An antibody approaching this site on a Methanosarcinaceae protein adenylyltransferase faced a mixed chemical problem. Acidic side chains lay close to basic ones and to exposed hydrophobic groups, so a charge that suited one neighbor could repel the next, and covering a nonpolar patch risked stripping water from a polar one. All structures and changes in binding described here were computational predictions, not measurements.

The target sequence was: MENADRHKELFEKISLFLQKEGATKVAVFGSYARGEEKPESDIDILVEFSETKGLLTLVRIERELSELLRLKVDLLTEESISPYLIDGIKREAKVIST

The starting antibody Fv was: VH: EVQLVESGGGLVQPKGSLKLSCAASGFTFTDYHMNWVRQAPGKGLEWVARIEKKVRGGVTYYADSVKDRFTISRDDSQSMLYLQMNNLKTEDTAMYYCVRNSPSYWGQGTSVTVSS VL: DIQMTQSPASLSASVGETVTITCRASGNIHGQLAWFQQKQGKSPQLLVYNADILLDGVPSRFSGSGSGTQYSLKINSLQPEDFGSYYCQHWGSDKWTFGGGTKLEIK

Residues are numbered sequentially along each chain, not by an antibody numbering scheme.

Trial 1 combined heavy-chain V55E with light-chain Y49E. V55, in CDR-H2, had rested against target F29, L76, I81 and I89, and the framework residue Y49 against target P39 and E40. The variant ranked worse than the starting design. It had no reliable pose, but carboxylates would plausibly suit neither a hydrophobic patch nor the neighborhood of E40.

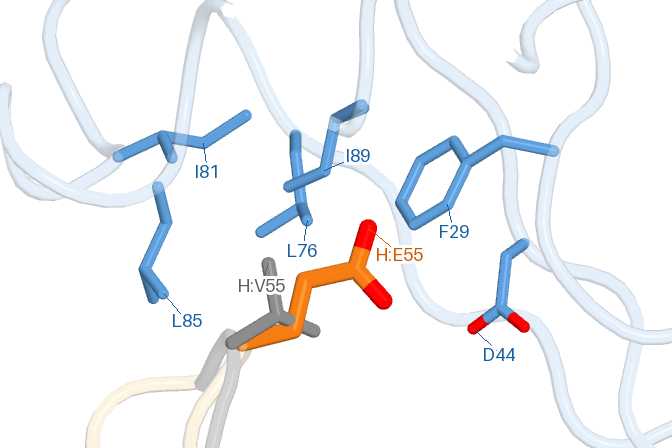
Heavy-chain V55E overlaid on the earlier pose, with the old side chain gray, the new one orange and target residues, including L76, I81 and I89, blue. Here and below, any dashes link polar atoms that lie close in one sampled model; the description keeps to bonds found in a majority of the models.

Trial 2 made only light-chain Q32S, in CDR-L1, where the glutamine had grazed target S66 and E67. This also ranked worse, and its placement was uncertain. Serine may have been too short to reach that helix.

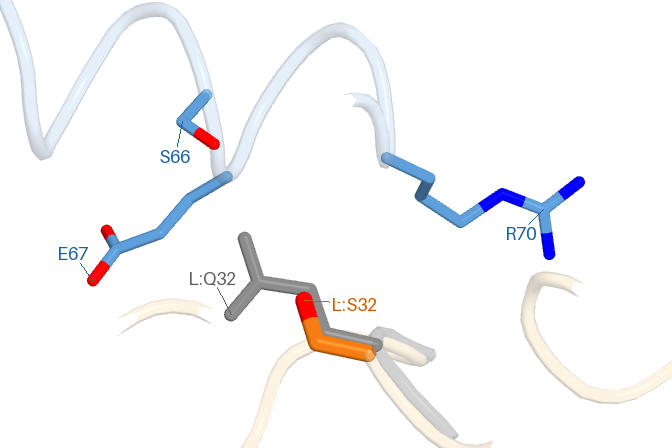
Light-chain Q32S overlaid on the earlier pose near target S66, E67 and R70.

Trial 3 reversed a CDR-H2 charge with heavy-chain R56E. The arginine had formed salt bridges with target E62 and D74, lain against L76 and hydrogen-bonded to the L75 backbone. The reversal ranked worse. No dependable pose emerged, though repulsion from those acids was a likely cause.

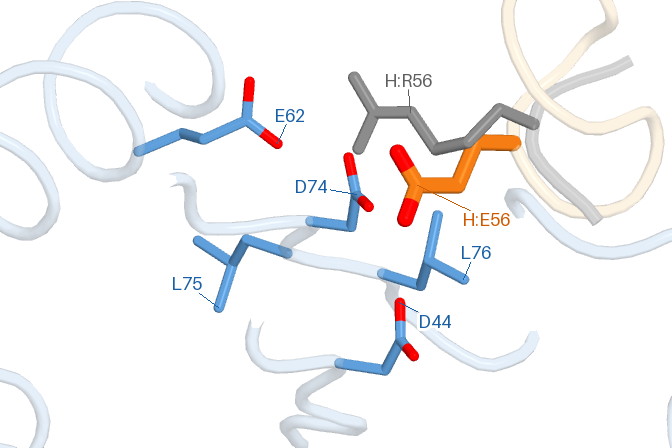
Heavy-chain R56E overlaid on the earlier pose near target E62, D74 and L75.

Trial 4 paired heavy-chain D31G, removing a CDR-H1 salt bridge to target R34, with heavy-chain V55I at the hydrophobic patch. Together they ranked worse and left the pose unresolved. Either the lost charge or the added bulk could have been responsible.

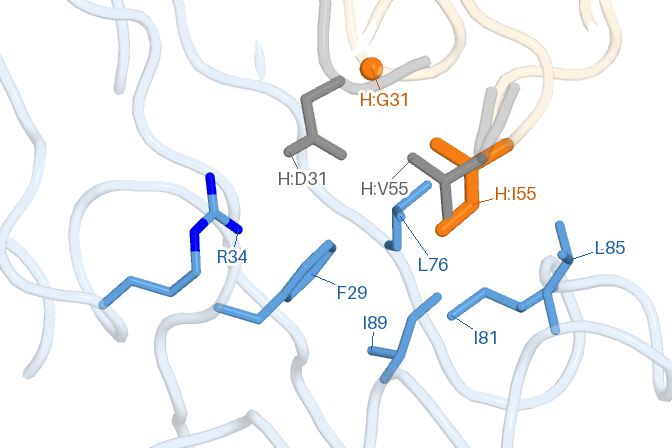
Heavy-chain V55I and D31G with target R34, L76, I81 and I89.

In trial 5, heavy-chain H33L replaced a CDR-H1 hydrogen-bond partner of target D74, while light-chain Y49K replaced the ring beside target P39 and E40. The pair ranked worse, without a trustworthy structure. Leucine cannot hydrogen-bond through its side chain, and lysine lacks tyrosine's flat face, so either might have hurt.

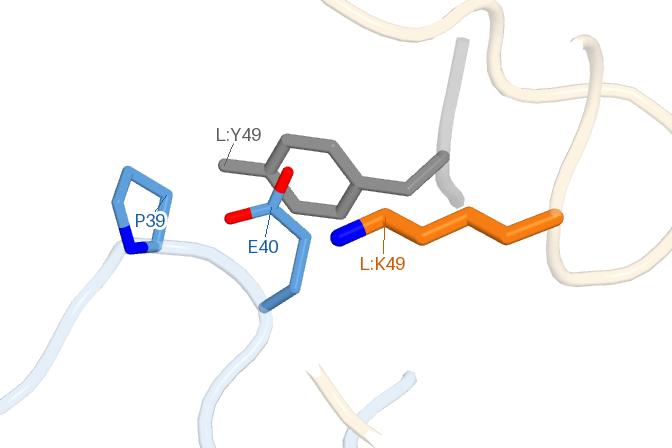
Light-chain Y49K beside target P39 and E40.

Trial 6 tested heavy-chain R50W in CDR-H2, where the arginine had sat near the like charge of target K72. It ranked better and became the best design so far. Tryptophan packed against K72, and heavy-chain K53 gained a salt bridge to target D42. Replacing repulsion with nonpolar contact probably helped in this setting.

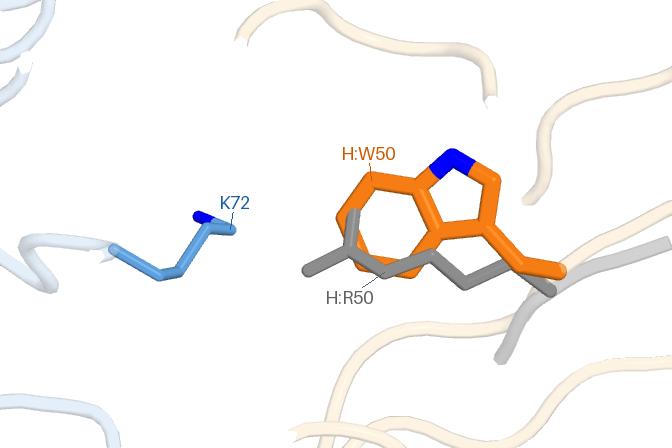
Heavy-chain R50W beside target K72.

Trial 7 introduced heavy-chain V55T and light-chain G31H. The valine had contacted target L76, I81 and I89, while the CDR-L1 glycine had just brushed target R70. The result ranked far worse than the best design so far, with no credible pose. A hydroxyl in the hydrophobic patch or crowding at the glycine could have explained it.

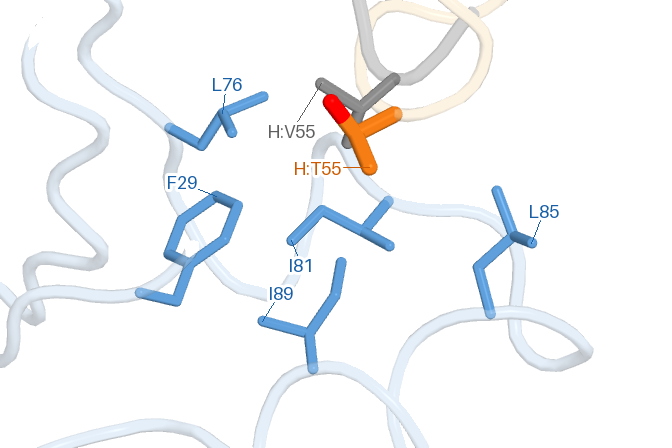
Heavy-chain V55T among target L76, I81, L85 and I89.

Trial 8 combined heavy-chain R56Q, S102V and P103A with light-chain G31N, again beside target R70. R56 had paired with target E62 and D74. In CDR-H3, S102 had hydrogen-bonded to target E40 and D42, and P103 had leaned on K38, E40 and S41. This set ranked far worse and could not be placed confidently. Losing the positive charge was one plausible cause among several.

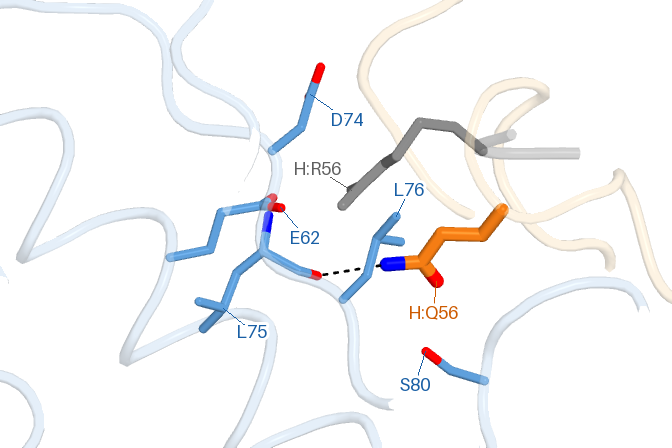
Heavy-chain R56Q near target E62, D74 and L75.

Trial 9 made heavy-chain R56K, at the same acidic pair, and light-chain L55M, at a CDR-L2 position with no consistent target contact. The variant ranked better, and both substitutions were kept. Lysine retained the E62 salt bridge and packed against D74 and L76, although the D74 salt bridge and L75 hydrogen bond disappeared. Methionine lightly touched target E40. Positive charge at heavy-chain 56 thus seemed more important than arginine itself, but neither substitution could be credited alone.

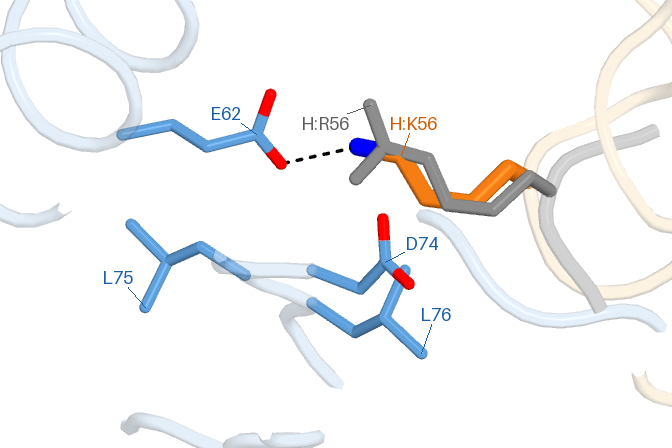
Heavy-chain R56K with target E62, D74 and L76.

Trial 10 joined heavy-chain S104D, whose CDR-H3 backbone had hydrogen-bonded to target E40, with light-chain G31A near target R70. It ranked far worse. With the pose uncertain, repulsion between aspartate and E40 and a poor fit for even a methyl group at the glycine both remained possible.

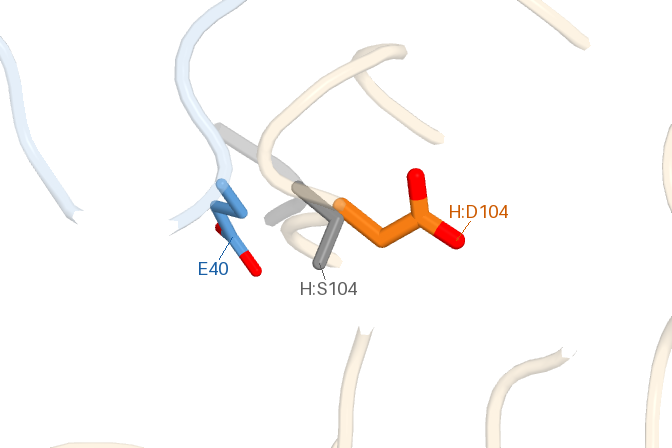
Heavy-chain S104D overlaid on the earlier pose beside target E40.

Trial 11 carried heavy-chain V55L and N101S. The valine had been touching target L76, I81 and L85, and the CDR-H3 asparagine had skimmed target K72. These substitutions ranked worse. Leucine kept L76 but exchanged I81 and L85 for F29 and I89, while serine made no lasting contact. Heavy-chain K54 lost target L85 and P103 lost S41, although K56 and S102 gained hydrogen bonds to the target backbone. The larger leucine may have shifted its loop.

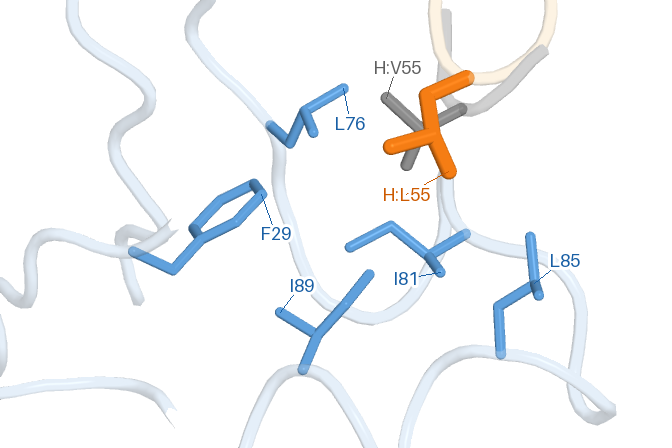
Heavy-chain V55L amid target F29, L76, I81, L85 and I89.

Trial 12 brought together heavy-chain W50R, K54E and P103K with light-chain I53N. W50 had covered target K72, K54 in CDR-H2 had met L85, and P103 had contacted K38, E40 and S41. I53, in CDR-L2, had scarcely reached target P39. The combination ranked far better and was carried forward whole, undoing the earlier tryptophan substitution.

E54 still packed on L85, but the other new residues had no steady target contacts. Heavy-chain T28 now engaged target R34 and E36, and heavy-chain D31 paired with R34. Meanwhile, the heavy-chain K53 bridge to D42 was lost, as were hydrogen bonds from heavy-chain S104 to E40 and light-chain N50 to R70. The antibody may have settled differently, but the contacts did not explain so large a gain.

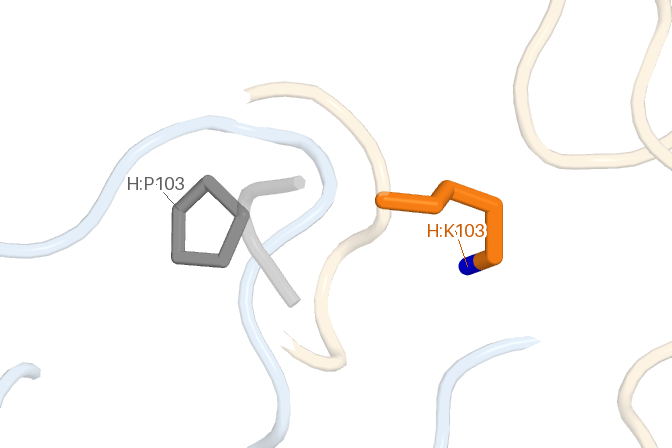
Heavy-chain P103K, with the old binder overlaid on the new pose and no target residue close enough to draw.

Trial 13 made heavy-chain H33K, E54V, S102I and Y105D. H33 had hydrogen-bonded to target D74, and E54 had rested on L85. In CDR-H3, S102 had only grazed target E40, S41 and D42, and Y105 had grazed K38. The design ranked far worse. K33 bridged to D74, D105 bridged to K38, and I102 packed on K38, E40 and S41. However, V54 lost L85, and like charges approached each other: heavy-chain K33, E52 and R100 neared target K72, D74 and K38, respectively. Light-chain Q32 also lost a hydrogen bond to target S66. These costs may have outweighed the new salt bridges.

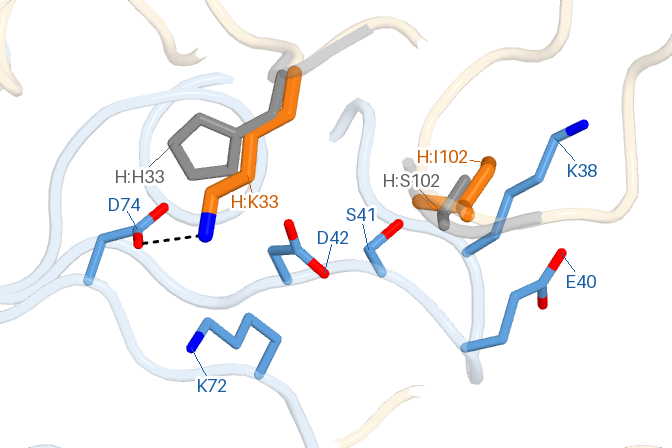
Heavy-chain H33K and S102I with target K38, E40, S41, K72 and D74.

Trial 14 enlarged several residues through heavy-chain V55I, S102Y and S104N and light-chain G31Y. V55 had nestled among target L76, I81, L85 and I89, and S104 had hydrogen-bonded to E40. S102 and G31 had made only glancing contacts, around target E40 and R70 respectively. The variant ranked far worse and yielded no reliable pose. Crowding was plausible, though its source could not be singled out.

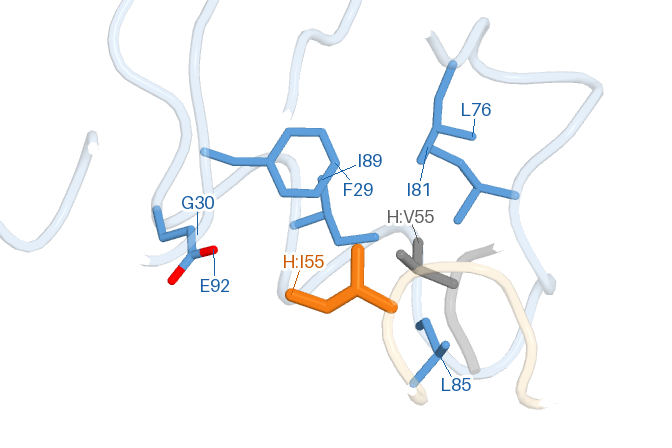
Heavy-chain V55I among target L76, I81, L85 and I89.

Trial 15 paired heavy-chain E54L, beside target L85, with light-chain N50K, whose CDR-L2 asparagine had lain against target R70. It ranked better and became the best design so far. Leucine maintained the L85 contact with a presumably better-matched nonpolar side chain. Lysine packed along R70 and L71 and hydrogen-bonded to R70 through its backbone. Either substitution could have supplied the gain.

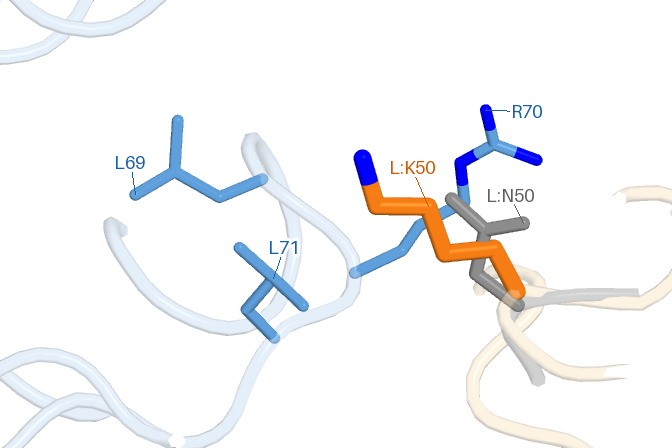
Light-chain N50K beside target L69, R70 and L71.

Trial 16 tested light-chain K50E alone, replacing that lysine against target R70 and L71. It ranked far worse. Glutamate kept the same packing and backbone hydrogen bond, so the contacts offered no explanation. Longer-range repulsion from the target's many acids may have contributed.

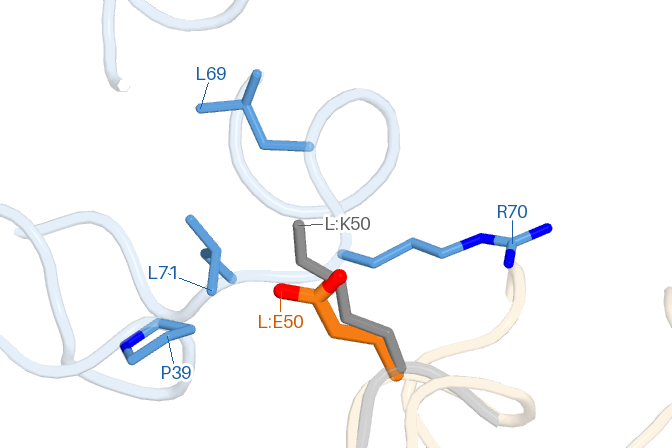
Light-chain K50E near target P39, R70 and L71.

The best design overall came from trial 15 and ranked far better than the start, with a confidently predicted interface. It retained heavy-chain K54L, R56K and P103K and light-chain N50K, I53N and L55M.

Its sequence was: VH: EVQLVESGGGLVQPKGSLKLSCAASGFTFTDYHMNWVRQAPGKGLEWVARIEKLVKGGVTYYADSVKDRFTISRDDSQSMLYLQMNNLKTEDTAMYYCVRNSKSYWGQGTSVTVSS VL: DIQMTQSPASLSASVGETVTITCRASGNIHGQLAWFQQKQGKSPQLLVYKADNLMDGVPSRFSGSGSGTQYSLKINSLQPEDFGSYYCQHWGSDKWTFGGGTKLEIK

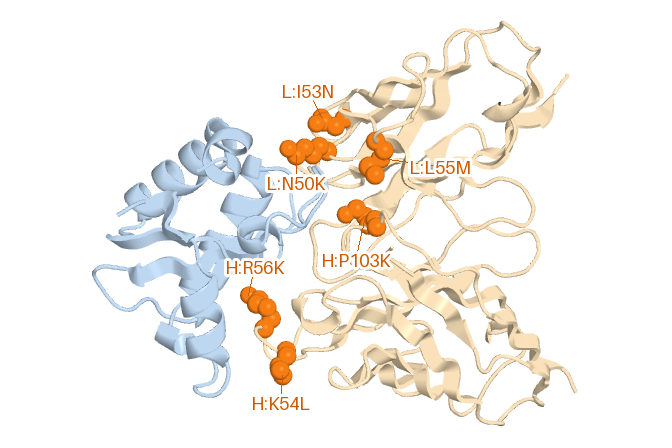
The final complex, with the target pale blue, the binder pale orange and side chains differing from the start shown as orange spheres.

Overall, the predictions favored a CDR-H2 that matched both sides of the site's chemistry. Heavy-chain K53 and K56 supplied positive charge to the acidic cluster of target D44, E62 and D74, with H33 hydrogen-bonding to D74. Heavy-chain L54 and V55 covered the hydrophobic patch of target L76, I81, L85 and I89. Around this core, heavy-chain D31 paired with target R34, and the small, polar S104 met E40. The light chain offered Q32 to target S66, aromatic Y49 to P39 and E40, and K50, D52 and W91 to the loop bearing R70.

The clearest things to avoid were glutamate at heavy-chain 56 or light-chain 50 and shortening light-chain Q32 to serine, each of which ranked worse on its own. Every replacement of heavy-chain V55 or light-chain G31 also ranked worse, though always alongside other substitutions, making valine and glycine the prudent choices. Added salt bridges appeared to be no guarantee of better predicted binding when like charges were drawn together as well.